User: An arginine stands on a strand beside the hydrophobic face of my target, a Roadblock/LAMTOR2 domain-containing protein. How does my minibinder meet it?

Target: MAQVTSIANEEIETLLSRLQTKQTVQSVLVLERQTGSIIRSSGSIASRSNEDLVTEYAGMVWNFLKSAEDLVNGMNEDDALKLLRVRTKMHELCIVPDPKFLLIVIHDTPQA

Starting binder: NSFFNFDLESEKERELAWEAFYELAEEIPEAAEKGIDTPEYKELHRQIVELMDMLAEAEQESNQQ

Backbone model:
């Protein structure tokens, strides 16, 4: 019997494709903190869209982060925003600020 | 352990370092959900920031002749 050994590579690719659809392969954006310019991007969401759309979303996150930091600093001047999570119906953004960079990790919204 | 053994003058090694960076970054959502004050998150964050610093500086230098 042809059991486990034939076309295993093709089955693996099919499984990975299903996992990507089910969990949405994460996209990772790294922005320069002072300008909001994209230093690097990875993942199917970022590369599936055209560059203009990805750049626009990065800029929107970058601007939104400023408001979130104002809130944290306004509550306590000695405090600092360490993590900003934005959970939407379809995606979750995990945003990690740094003095030089802004790391944005995008993945599917977890299901209950 | 550290991922800082990359020879970043090599373009191939820089791309390997970016791939390592993406693998670390993908762990952020799950690690953060357990808490940002845990040893696991702090070490992950430290490694990510150190790689970003090294990679950003290396890419600037590679643009110079």
């Amino acid at each position: 019997m042809a059991q486990v050994t034939s076309i295993a590579n093709e089955e693996i690719e099919t499984l990975l494709s299903r996992l990507q659809t089910k969990q949405t392969v994460q996209s990772v954006l790294v922005l320069e903190r002072q300008t909001g310019s994209i230093i690097r991007s990875s993942g199917s969401i970022a590369s599936r869209s055209n560059e203009d759309l990805v750049t626009e979303y990065a800029g929107m996150v970058w601007n939104f982060l400023k408001s979130a930091e104002d809130l944290v600093n306004g509550m306590n001047e000695d405090d600092a925003l360490k993590l900003l999570r934005v959970r939407t119906k379809m995606h979750e953004l995990c945003i990690v600020p740094d003095p030089k960079f802004l790391l944005i990790v995008i993945h599917d919204t977890p299901q209950a | 352990n550290s991922f800082f053994n990359f020879d970043l003058e090599s373009e191939k090694e820089r791309e390997l370092a970016w791939e390592a960076f993406y693998e670390l970054a993908e762990e952020i959502p799950e690690a953060a959900e357990k808490g940002i004050d845990t040893p696991e998150y702090k070490e992950l964050h430290r490694q990510i920031v150190e790689l970003m610093d090294m990679l950003a500086e290396a890419e600037q230098e590679s643009n110079q002749q």

Reply: That arginine, R40, forms salt bridges with binder E15 and E59 and lies against binder W18. Every structure and binding verdict here comes from computation, not experiment.

User: Call the best design so far the parent. In binder helix 1, E23 has no stable partner and E33 grazes target R85. Is E23R with E33D a gain, a loss or neutral?

Reply: A predicted gain, making this variant the parent. The pose shifts: R23 meets target L16 and L19 and hydrogen-bonds to T21, while D33 forms a salt bridge with target R85. Either mutation could be responsible.

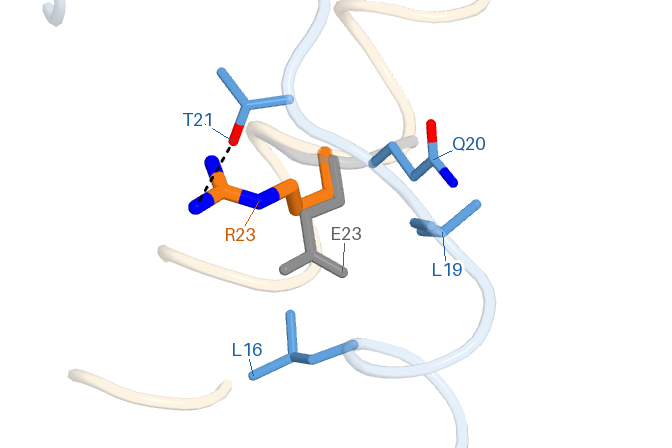
E23R near target L16, L19 and T21, with the old side chain gray, the new orange and target residues blue. Only one of the repeated predictions is pictured each time, with dashes for its possible hydrogen bonds; the text counts only contacts that most of the models share.

User: Binder M52, in helix 2, touches target F101. Does M52F improve affinity?

Reply: Yes, predicted affinity improves, and F52 is kept. It reaches target V30, I39, K100 and F101, so the ring probably fills this largely hydrophobic patch better.

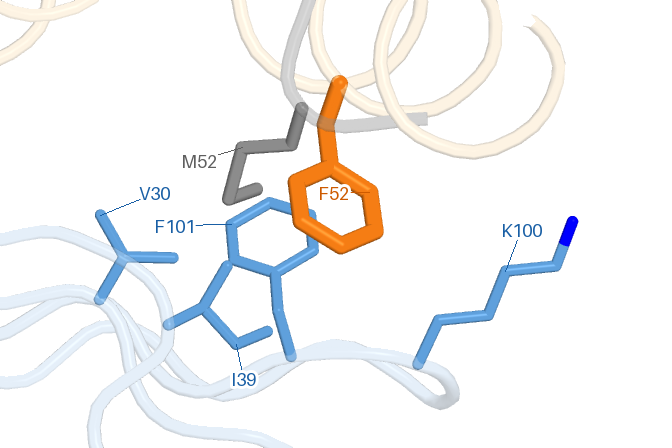
M52F with target V30, I39, K100 and F101.

User: Binder E26, in helix 1, rests against target K22 and V25. Does E26D retain, exceed or fall short of the parent's binding?

Reply: It is predicted to retain it, and the parent stands. D26 touches only target V25, suggesting that the longer reach is dispensable.

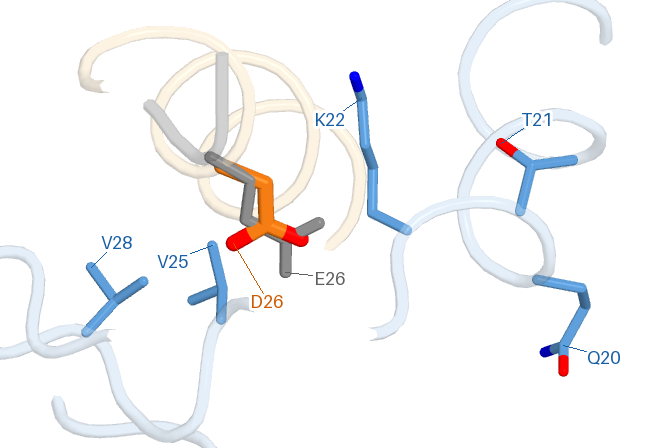
E26D near target K22 and V25.

User: Binder W18, in helix 1, covers target I39 and R40. Does W18F improve or worsen binding?

Reply: It greatly worsens predicted binding. F18 keeps target R40 but loses I39, perhaps because the smaller ring cannot span both.

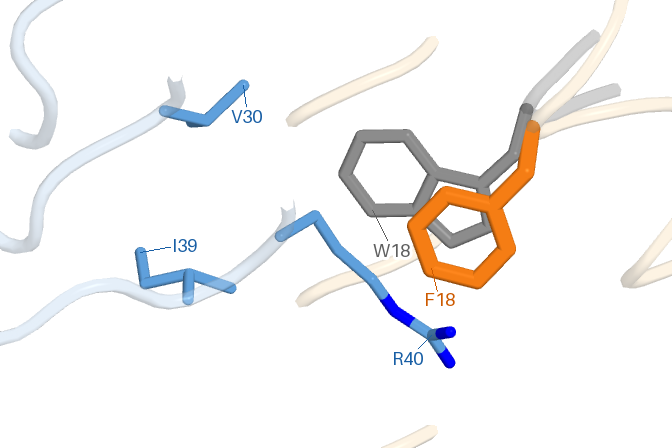
W18F beside target I39 and R40.

User: Binder E26 touches target K22 and V25, and E30, a turn along, pairs with that lysine. How would you label E26A with E30D?

Reply: A computed gain, and both carry forward. Those contacts persist, and binder L16 now meets target L16. Less crowding of acidic groups may help, but neither mutation is tested alone.

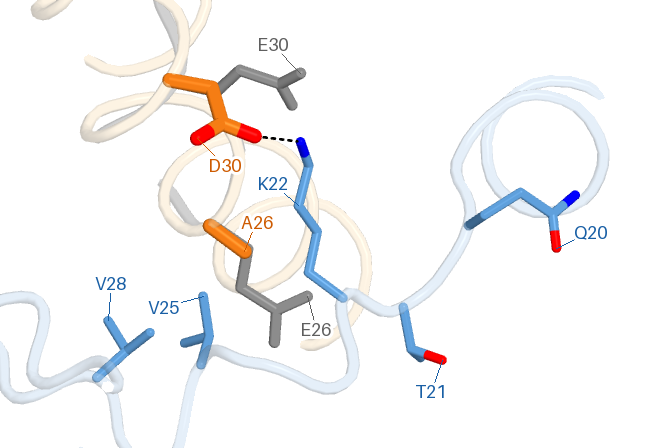
E26A and E30D near target K22 and V25.

User: In this parent, W18 touches target R40, and F52 touches target V30, I39 and F101. Does W18Y with F52Y raise affinity?

Reply: No, modelled affinity drops. Y52 keeps its patch and Y18 hydrogen-bonds to target R40, but that arginine loses its salt bridge with binder E15 and its packing with binder Y22. This disruption may be the cost, though either mutation could contribute.

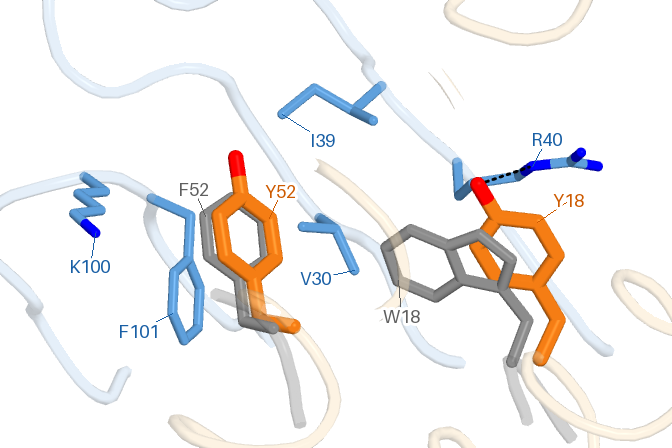
W18Y and F52Y with target I39, R40 and F101.

User: In helix 1, E19 touches target L16, and A20 sits against target L15 and L16. Does E19Y with A20V match the parent?

Reply: It falls far short in the prediction. No reliable pose emerges, so contacts cannot explain why. Added bulk against the target helix is one possibility.

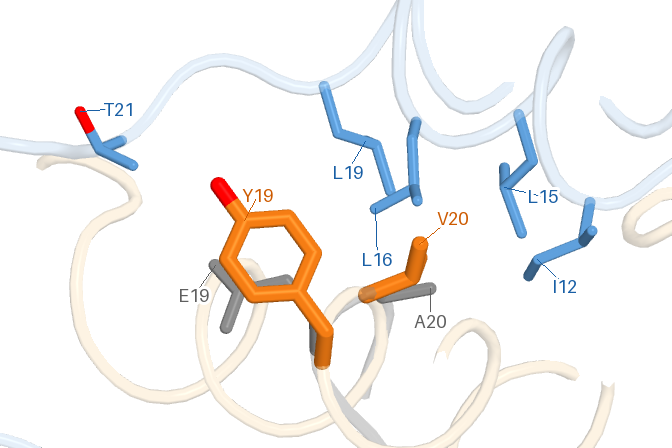
E19Y and A20V laid onto the parent's pose, near target L15 and L16.

User: Y22, in helix 1, contacts target V28, R40, S41 and S42, hydrogen-bonding to R40 and the S41 backbone. Binder Q47, in helix 2, has no lasting contact. Does Y22F with Q47M help or hurt?

Reply: Neither; predicted binding is level, so the parent stays. F22 loses the hydrogen bonds but adds target V30, while M47 reaches target V4 and I7. The hydroxyl may be dispensable, or the new packing may offset its loss.

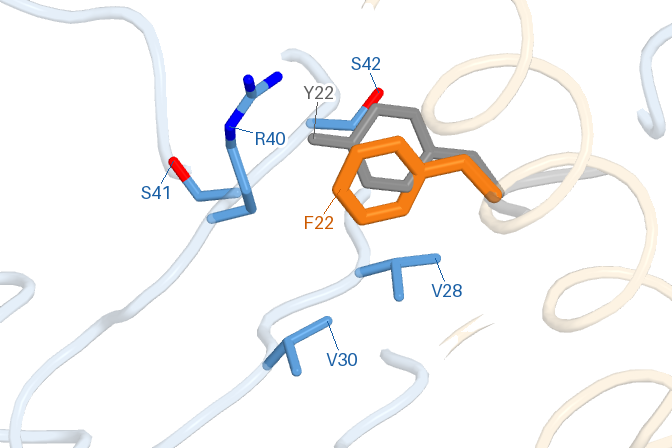
Y22F among target V28, V30, R40, S41 and S42.

User: Binder A17, in helix 1, brushes target I12. Is A17S with Y22D, which removes that hydrogen-bonded ring, a gain, a loss or neutral?

Reply: A large predicted loss. S17 still brushes target I12, while D22 trades the ring's contacts for a salt bridge with target R40, and the pose shifts. Losing the ring is the likelier cause, though it is not isolated.

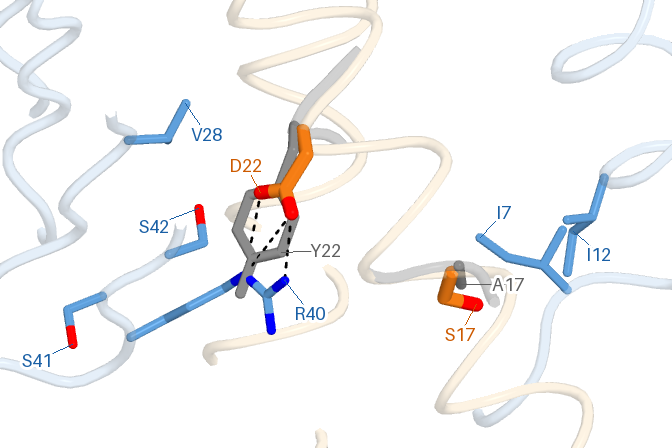
Y22D and A17S with target I12, V28 and R40.

User: Binder K12, in helix 1, has no regular target partner. Does K12E improve affinity?

Reply: No, expected affinity is steady, and the parent is unchanged. The glutamate finds no partner either, which probably explains why reversing the charge matters little.

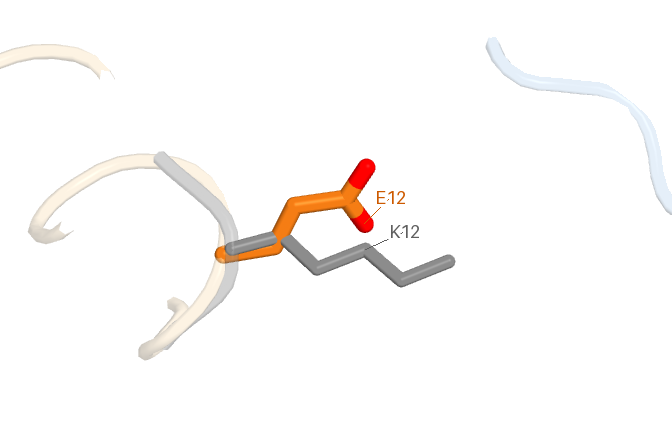
K12E, with no target residue close enough to draw.

User: Binder Q47 makes no stable contact, while F52 covers target V30, I39 and F101. How does Q47N with F52M compare with the parent?

Reply: Its predicted binding falls short. N47 remains unengaged, and M52 keeps only target F101. Given the earlier single mutation at 52, lost ring packing is the likely cause.

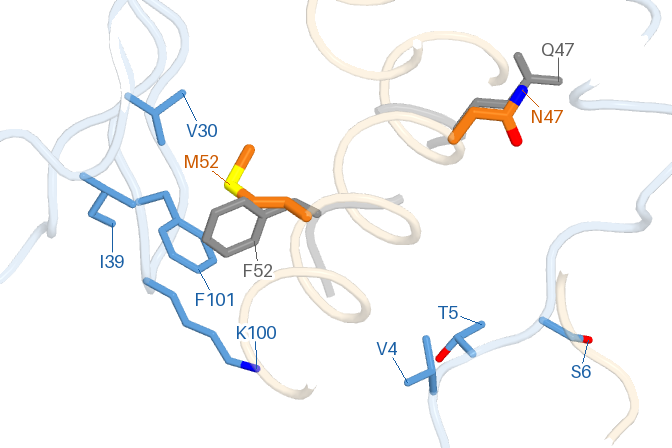
F52M and Q47N with target V4, V30, I39 and F101.

User: Binder R46, in helix 2, also lacks a steady contact. Does R46A improve or worsen binding?

Reply: It improves computed binding and joins the parent. A46 has no partner either. Binder E13 now touches target I12, but the contacts do not clearly explain the gain.

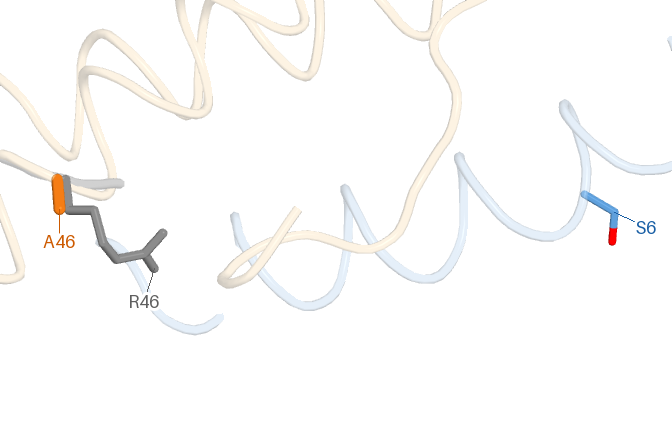
R46A near target S6.

User: Binder loop residue L8 skims target I12. What label fits L8P with F52M, again replacing the ring on target V30, I39 and F101?

Reply: A predicted loss. P8 has no stable contact, M52 reaches only target F101, and other contacts rearrange. The missing ring probably matters, while proline's share is unclear.

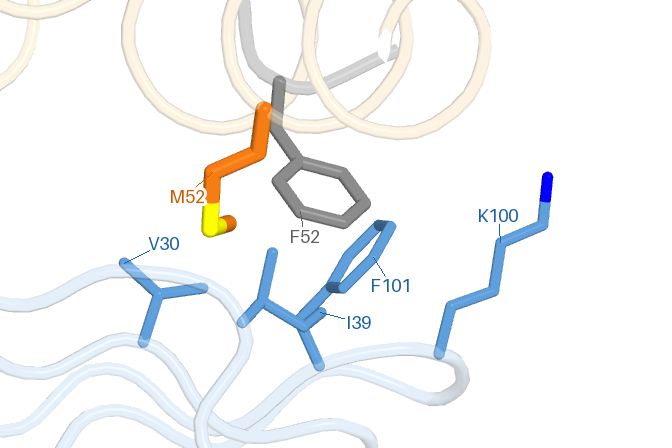
F52M with target V30, I39 and F101.

User: Binder R23 lies along target L16, L19 and T21, hydrogen-bonding to both leucine backbones. Binder V49, in helix 2, grazes target D98 and F101. Does R23Y with V49I raise affinity?

Reply: No, predicted affinity drops. Y23 touches target L15 and L19 without those hydrogen bonds, and I49 remains peripheral. Arginine plausibly suits the backbone carbonyls at the target helix's end, though the two effects are not separated.

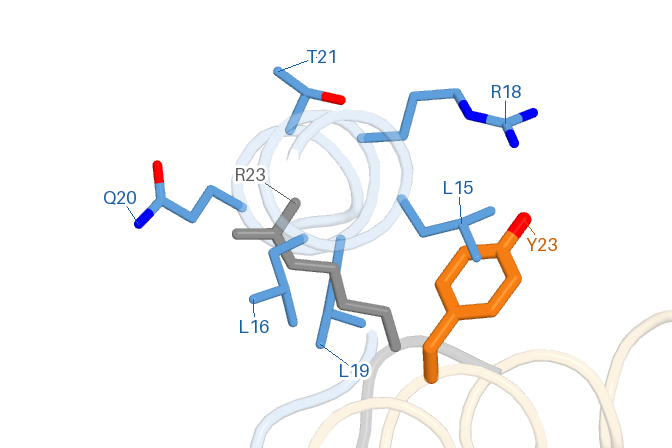
R23Y near target L15, L16, L19 and T21.

User: Binder A26 touches target K22 and V25. Does A26M retain, exceed or fall short of the parent's binding?

Reply: It retains it in the model, so alanine stays. M26 adds target T21 without evident benefit, suggesting a tolerant position.

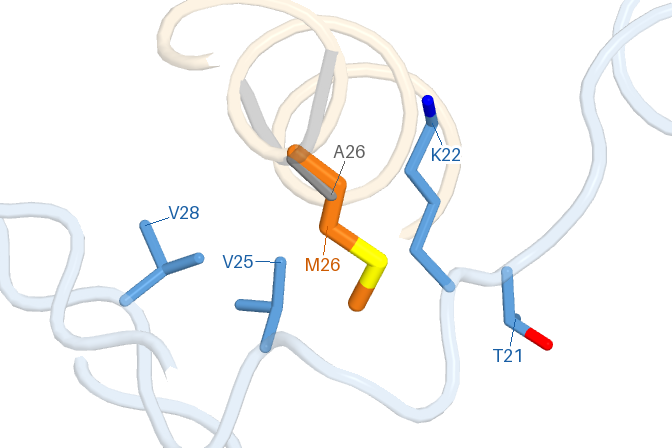
A26M beside target T21, K22 and V25.

User: In helix 2, I48 touches target F101 and L103, and F52 covers target V30, I39 and F101. Does I48M with F52N help or hurt?

Reply: It hurts predicted binding. M48 keeps only target L103, and N52 only target F101. A small polar amide probably suits this greasy patch poorly, though both mutations shed contacts.

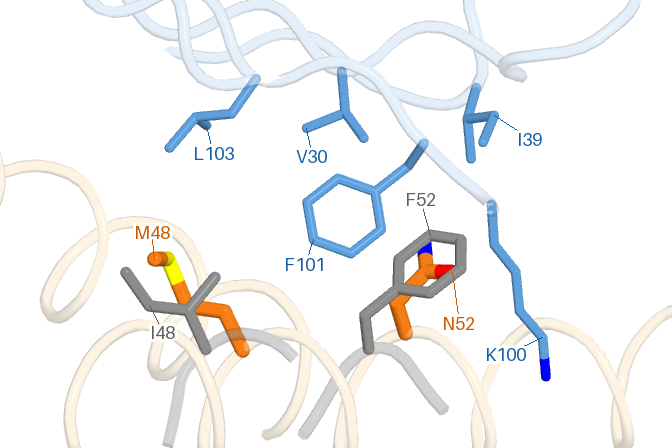
F52N and I48M with target V30, I39, F101 and L103.

User: Is I48V alone, shortening that side chain on target F101 and L103, a gain, a loss or neutral?

Reply: Neutral by prediction, and it is not adopted. V48 loses target L103 while binder I28 picks up target V96 and binder D37 pairs with target K82, possibly compensating.

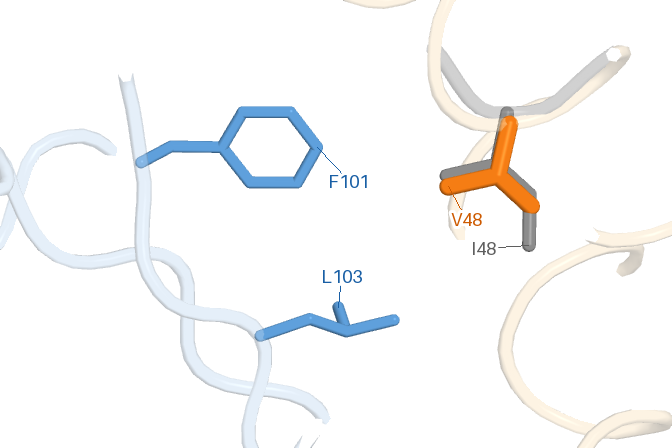
I48V beside target F101 and L103.

User: Binder E19 leans on target L16. Does E19K improve affinity?

Reply: No, computed affinity holds steady, and E19 stays. K19 touches the same leucine, so the contact probably depends on the carbon chain more than the charge.

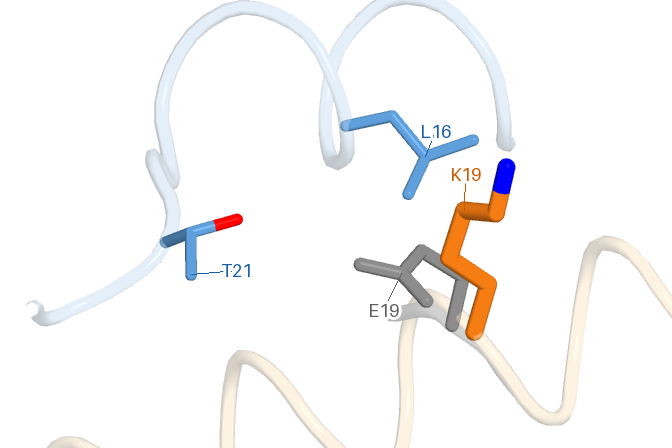
E19K near target L16 and T21.

User: Which design is best overall, and what does this target want?

Reply: The variant carrying E23R, E26A, E30D, E33D, R46A and M52F has a confidently modelled interface and is predicted to bind far better than the start.

Final binder: NSFFNFDLESEKERELAWEAFYRLAAEIPDAADKGIDTPEYKELHAQIVELFDMLAEAEQESNQQ

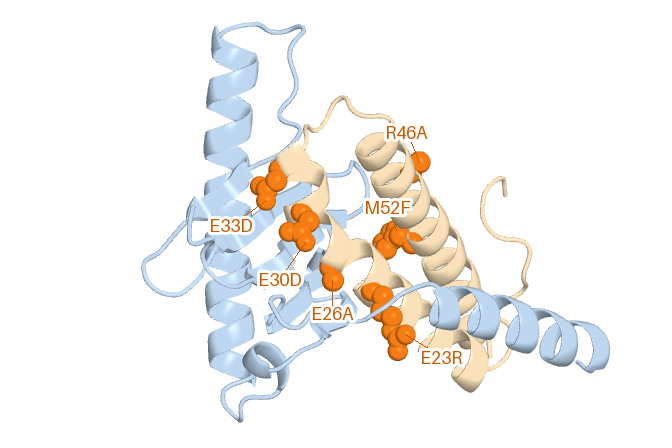
The final complex, with the target pale blue, the binder pale orange and the changed side chains as orange spheres.

The predictions favor aromatic rings over the target's strands: binder W18 on target I39 and R40, binder Y22 on target V28 and R40 through S42, and binder F52 on target V30, I39 and F101. Binder F21, A25 and P29 extend this packing but are never varied.

Around that core, the favored design has R23 hydrogen-bonding to the target backbone, and acidic E15, D30, D33 and D53 facing target R40, K22, R85 and K100, respectively. Alanine is preferred to arginine at binder 46, for unclear reasons. Binder 26 accepts several sizes, and K12E, E19K and I48V look neutral.

The predictions argue against shrinking binder W18 or returning to methionine at 52. Less certainly, since the evidence comes from paired mutations, they disfavor polar groups at 52, aspartate at 22, tyrosine at 23 and added bulk at 19 and 20 together.